# Mutating a minibinder against a Rubripirellula isomerase

The target is 1-(5-phosphoribosyl)-5-[(5-phosphoribosylamino)methylideneamino] imidazole-4-carboxamide isomerase from Rubripirellula.

Target sequence: MIDKIIGVLDVLDSCAVHAIAGDRRNYQPMPWCNGSPTELVDHYHRLGVNRTYVADLDAILHGQVQTQTLIDVCNRKPHEEILLDVGWKGDCPHQLQAVNDVLHNTNASVGFIAATESASGIAAVGQLADVVGASRVFLSLDFRDGNLVGDGTSESRWIEAAMEFALGGIIVLDVAQVGTGRGPITAVRCQRLADRCRGQRIYSGGGIRSLDDVETLVRAGCHGCLVGTMLHENRFRENNDLPG

Starting minibinder: MKRSKEIEIPDPLPEESLKEKALEVYREFLRENGIRRFENLRNYSVIFKSRDGSTQVLVLNPGAKERLIAYAFVDGKSFRIDLSDVDLDEFLRE

Computed backbone of the complex, before any changes:
């Protein structure tokens, strides 16, 4: 199961941070790693978690990509896989330059998120694929309480576009569940997506409390499970067979 | 070594002139940095903008492919400038 865990790293102002009480507007540095993103990567690596998802909150919230911080995180340890969410919008020269710079200065394991919540549309996904390569692009289907968030393009049309572009994978998230500990409510949707898109890499997460929740998503067809809070707390070690 | 440059041009350019200008500006930037061979192209990029802000063009060598890409941003619209006919070896020699 550990090989299915993708460790989530939120970065704001060059610091590894966490949301206070699930409030996405109230972030504090993580005390046990002194707010160091690279120390959090080291921690994940010691747990055997070598797949990483980095949310660049400066980019997502304020439009300013932390390019050097992203490069440093990508190069800190060998990642089996590392996914970067910069709040890709499309038609933004700063974002185009930033993702290109990251790719030029990092290894082949780097992928980039095109999320329905931030992307201006399907064309924006194609633009990202032009610069970084389609197999490095992961489409994130962002839901809020079961409703797709985006530009009004249907879930089905986004999925078709991901297949047409030959993207690296699809991520299914319900953003209202991040940090809530309510369990993997996306499992049914992931199963339907897996049935529809044979061979497609599918990731999900949100509210993961234990390895049992990870197993639930894996059984639903997920190839990876985004986990944050559980990895930061000793609960993970107390509740499971984590090697190391 | 400087990997990016922003250049101001006095007036907006017509759409049909953007390709030639993009190549001119990018070549000049590469020459300023002593880049003469394609394998030495890394993350070099150039933006040129008109003074009134109505025209902006980004030229870069994408990490995914050994070629040039240019994007134009004109009056709130964007489009890719077709550079498929550019021979990179000839471009760098000029």

Every structure and outcome here reflects a computational prediction of the interface, not a laboratory measurement.

## 1. N61L

N61L replaces an asparagine in binder strand 3 whose backbone hydrogen-bonds to target N100 and H104. Predicted binding is greatly reduced relative to the starting design, which remains the working design. The mutant cannot be placed reliably on the target. Leucine has the same backbone groups, so the asparagine side chain may matter for local shape.

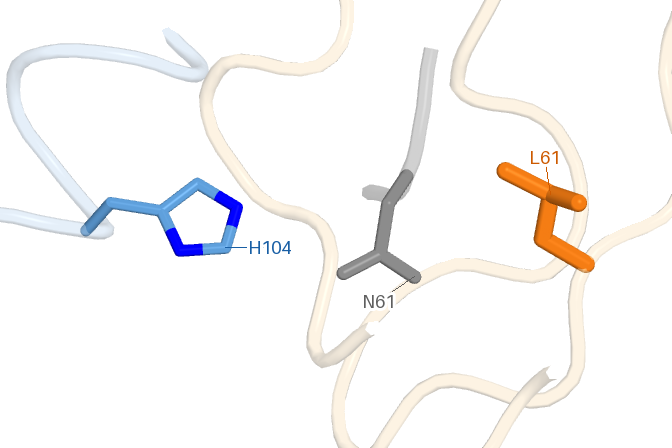
N61L near target H104, with the old side chain in gray, the new one in orange and the target in blue. Throughout, dashed lines are the polar contacts of just the one model drawn; the text follows the consensus of the predictions, so the two can differ.

## 2. Y71E

Y71E alters a strand 4 tyrosine that rests against target L96 and Q127 and hydrogen-bonds to D130. The mutation sharply reduces predicted binding, and no dependable complex emerges. Glutamate removes the ring and probably brings a negative charge too close to target D130.

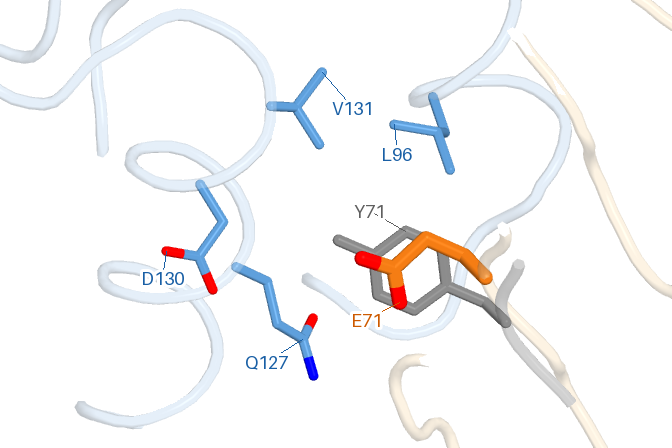
Y71E with target L96, Q127, D130 and V131.

## 3. P62R

The binder loop residue changed by P62R touches target V131. Predicted binding is much reduced, and the binder's position becomes uncertain. Proline's rigidity may hold the loop in a shape that arginine cannot maintain.

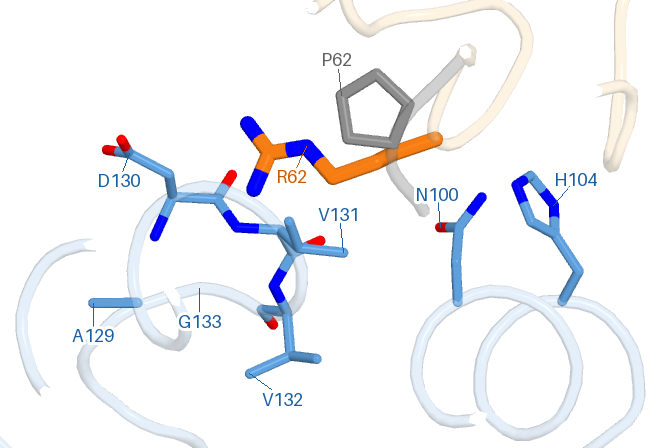
P62R beside target N100, H104 and A129 through G133.

## 4. L58F

L58F enlarges a strand 3 leucine lying against target L96 and Q97. Predicted binding is greatly improved, and this mutant becomes the working design.

F58 keeps both partners while the binder shifts. Binder R3 and S4 now touch target H104, and S4 hydrogen-bonds to target N100. In exchange, binder N43 stops packing against target H104, and the hydrogen bonds from binder S45 to target Q97 and binder N61 to target N100 disappear. The broad ring plausibly covers this helical surface better than leucine does.

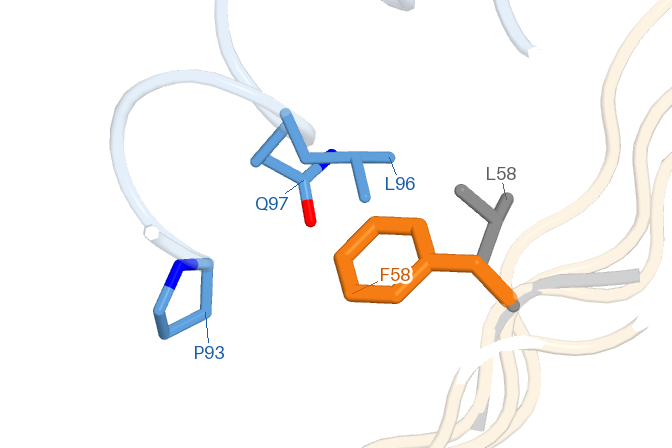
L58F with target P93, L96 and Q97.

## 5. Y71S

Y71S shortens the tyrosine, which now contacts target Q127 and D130 and hydrogen-bonds to the latter. Predicted binding is strongly reduced, with no reliable placement. Because serine is neutral, charge repulsion alone cannot explain this position's sensitivity; the ring and the reach of its hydroxyl probably matter.

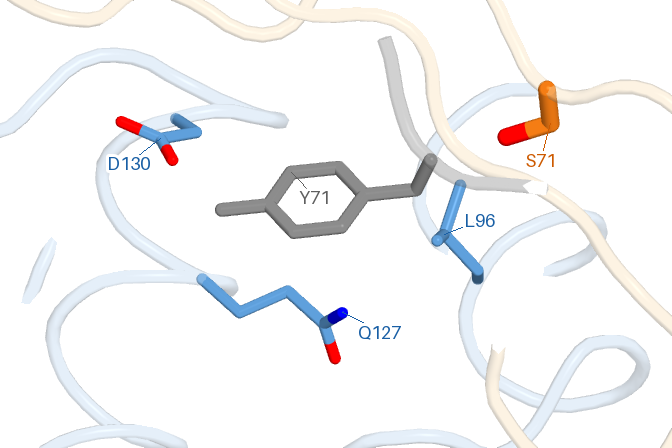
Y71S near target L96, Q127 and D130.

## 6. E66A+Y71K

E66A+Y71K changes a loop glutamate with no lasting target contact and the tyrosine that meets target Q127 and D130. Together they greatly reduce predicted binding, leaving the complex poorly defined. Lysine could in principle pair with target D130 but may be a poor substitute for a flat ring. The effect of E66A is not isolated.

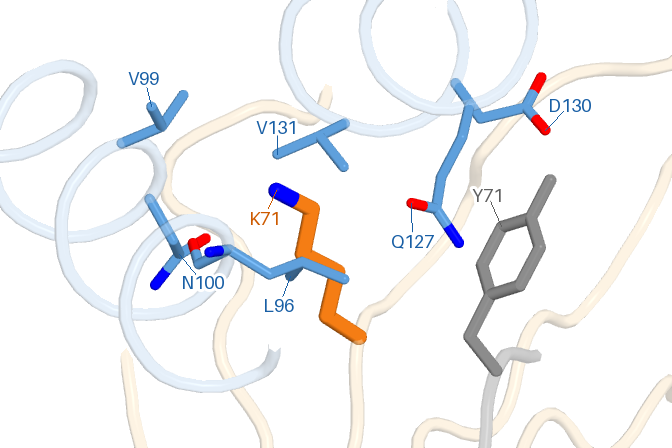
Y71K among target residues including L96, Q127 and D130.

## 7. F58I

F58I puts a branched aliphatic side chain in place of the ring on target L96 and Q97. Predicted binding is reduced, so F58 stays.

I58 touches both residues and target P93, and the binder shifts. Binder S4 moves to target Q97, binder E6 hydrogen-bonds to target H94, and binder N43 leans on target H104 again. The contacts that binder R3 and S4 gained with L58F are lost, suggesting that the ring supports a more favorable orientation.

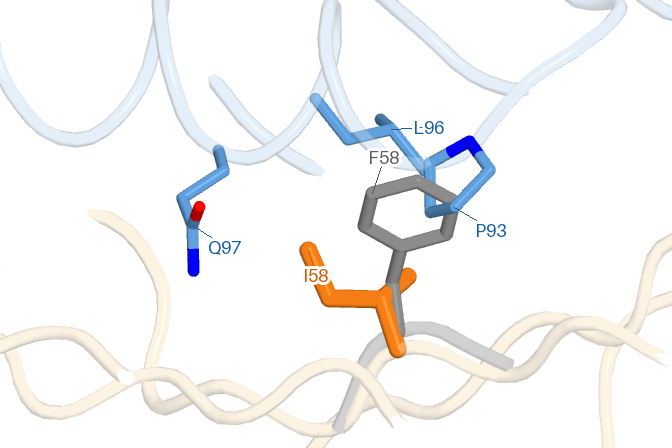
F58I beside target P93, L96 and Q97.

## 8. E6Q+Y71R

E6Q+Y71R alters a strand 1 glutamate that grazes target Q97, along with the tyrosine at target Q127 and D130. Predicted binding is sharply reduced, and the mutant has no trustworthy bound arrangement. As with lysine, a positive charge seems not to compensate for losing tyrosine, although E6Q may contribute.

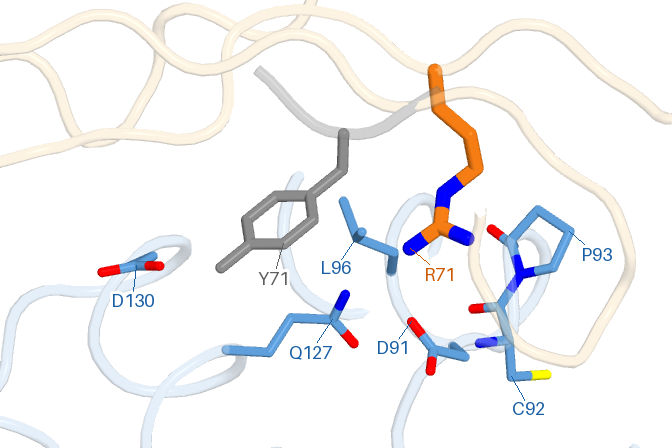
Y71R with target D91 through P93, L96, Q127 and D130.

## 9. N43D+L60M

N43D+L60M affects strands 2 and 3. Binder N43 touches target L103 and hydrogen-bonds to the target V132 backbone, while its own backbone bonds to target H104. Binder L60 sits against target D130 and V131. The pair greatly reduces predicted binding.

D43 retains only the bond to target H104, and M60 only the contact with target V131. Binder S4 loses target N100 and H104, although binder I47 and Q56 gain packing against target Q97 and P93, respectively. The lost contacts probably outweigh the new ones, but neither mutation can be blamed alone.

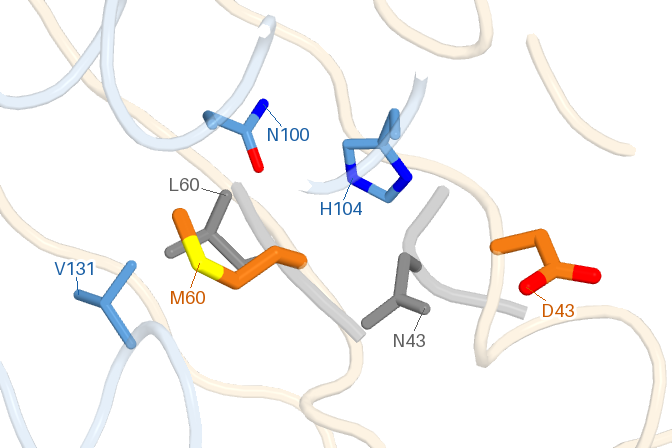
N43D+L60M near target N100, H104 and V131.

## 10. R3E+I47Y

R3E+I47Y replaces a loop arginine resting on target H104 and a strand 2 isoleucine that brushes target Q97 and N100. Predicted binding is much reduced, and no new contacts can be assigned with confidence. The charge reversal, crowding by the larger tyrosine, or both could be responsible.

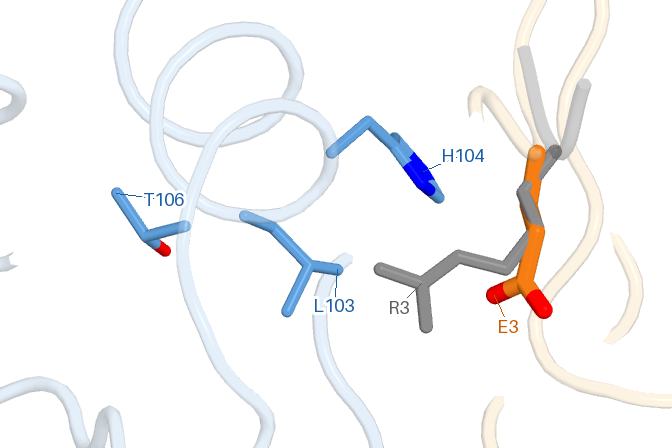
R3E with target L103, H104 and T106.

## 11. I47V+L60F

I47V+L60F trims the isoleucine at the edge of target Q97 and N100 and enlarges the leucine on target D130 and V131. The result is a large reduction in predicted binding.

Both positions keep their partners. Binder S78 gains a hydrogen bond to target D91, while binder S4 loses its bond to target N100. That loss may contribute, but such modest changes do not fully explain the outcome.

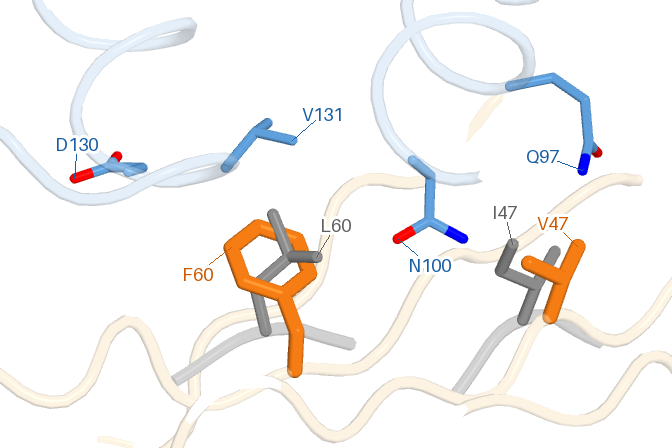
I47V+L60F beside target Q97, N100, D130 and V131.

## 12. E39S+Y44L

E39S+Y44L changes a binder loop residue and a strand 2 residue, neither in sustained contact with the target. Predicted binding is improved, and both mutations join L58F in the working design.

Neither new residue engages the target consistently, so contacts do not explain the gain. An indirect effect on the binder's fold or charge is possible, from either mutation or both.

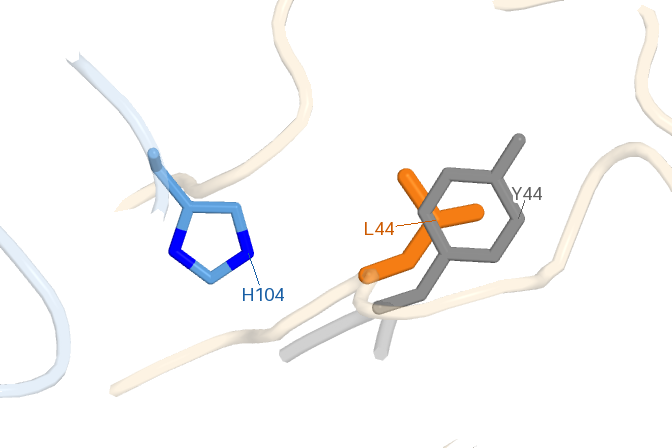
Y44L with target H104.

## 13. S4D

S4D adds a charge in strand 1, where serine hydrogen-bonds to target N100 and touches H104. Predicted binding is strongly reduced.

D4 loses both interactions and lies near target D101, making repulsion between the carboxylates a likely cause. Binder P62 also loses contact with target D130. A salt bridge from binder R80 to target D130 and packing of binder I47 against target Q97 appear, but do not compensate.

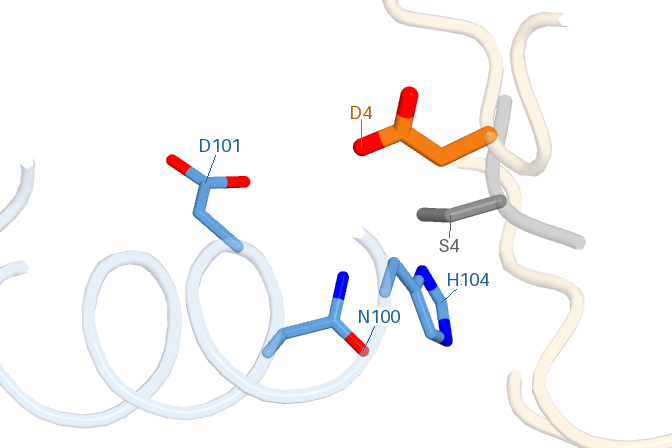
S4D near target N100, D101 and H104.

## 14. Y71R+F73N

Y71R+F73N replaces two strand 4 aromatics: Y71 at target Q127 and D130, and F73 across target D91, C92, P93 and L96. Predicted binding is greatly reduced, with no well-defined complex. Removing both rings probably strips away much of this strand's packing surface, though the separate cost of F73N is unknown.

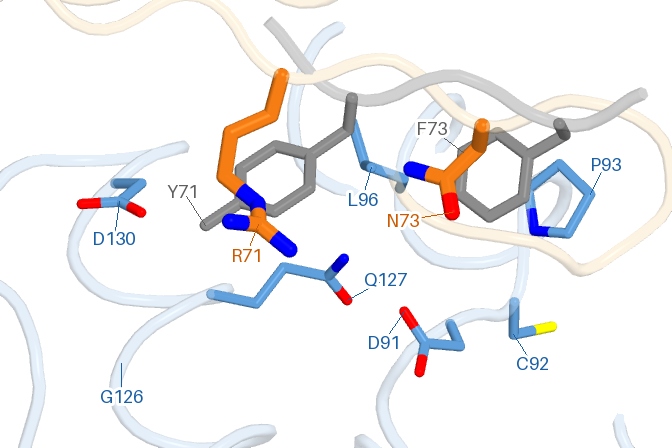
Y71R+F73N among target residues including D91, P93, L96, Q127 and D130.

## 15. F58M

F58M exchanges the ring against target L96 and Q97 for a flexible hydrophobic chain. This sharply reduces predicted binding and leaves the binder's placement unresolved. Leucine, isoleucine and methionine all fall short of phenylalanine, which suggests that a flat, rigid shape matters beyond hydrophobicity.

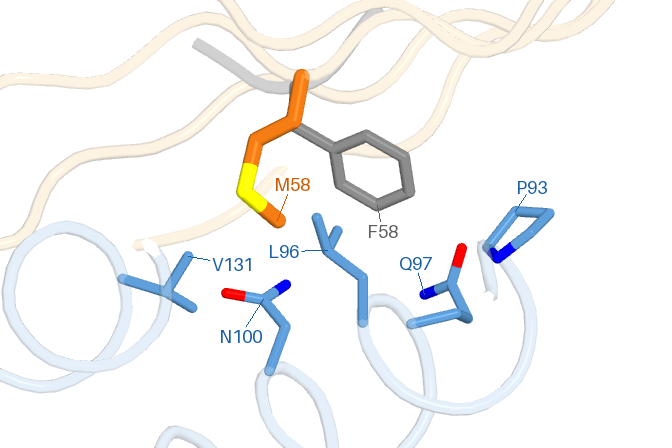
F58M with target P93, L96, Q97, N100 and V131.

## 16. N43Y

N43Y places a ring at a strand 2 position whose backbone hydrogen-bonds to target H104. Predicted binding is greatly reduced, and no reliable bound structure results. Tyrosine may be too bulky here; alongside N43D+L60M, this tentatively suggests a preference for a compact, neutral side chain.

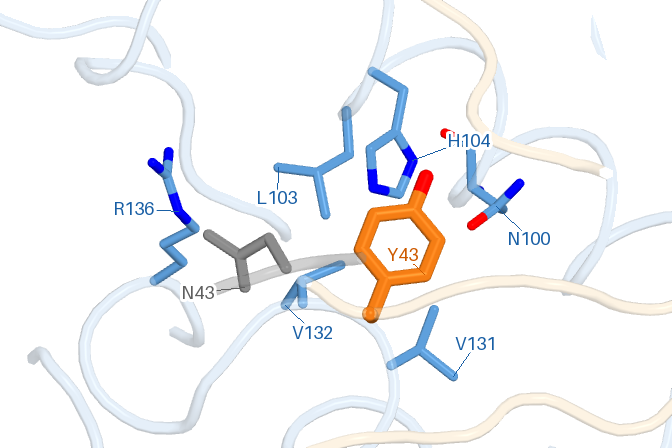
N43Y beside target N100, L103, H104, V131, V132 and R136.

## Final design

The best design carries E39S+Y44L+L58F. Its predicted binding is greatly improved over the start, and its interface is modelled with confidence.

Final sequence: MKRSKEIEIPDPLPEESLKEKALEVYREFLRENGIRRFSNLRNLSVIFKSRDGSTQVFVLNPGAKERLIAYAFVDGKSFRIDLSDVDLDEFLRE

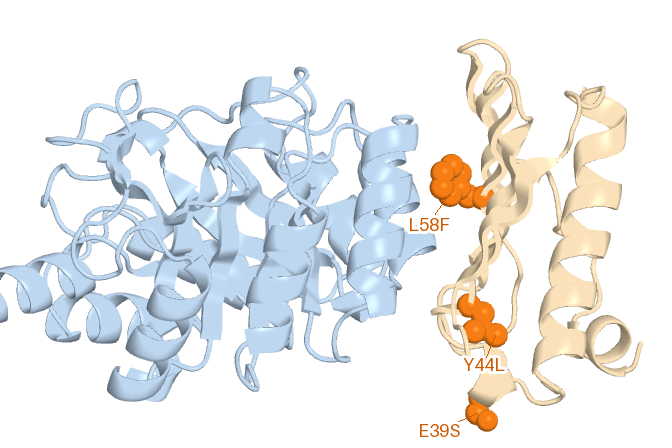
The final complex, with the target in pale blue, the binder in pale orange and the E39S+Y44L+L58F side chains as orange spheres.

## What the target wants from a binder

The predictions favor aromatic side chains laid against the target's helices. The clearest cases are binder F58, on target L96 and Q97, and binder Y71, which contacts target Q127 and hydrogen-bonds to D130. Binder F73 covers the patch around target P93, and binder L60 meets target V131, though neither is mutated alone.

Around target N100 and H104, the predictions favor small, neutral, polar residues at binder positions 4 and 43, with binder R3 adding contact. They also favor keeping binder N61 and P62, possibly for backbone shape, and adopting E39S+Y44L as a pair.

The changes to avoid are non-aromatic replacements at binder positions 58 and 71, extra bulk at 43, and new acidic side chains facing target D101 or D130. A positive charge near target D130 does not appear to replace the fit of tyrosine.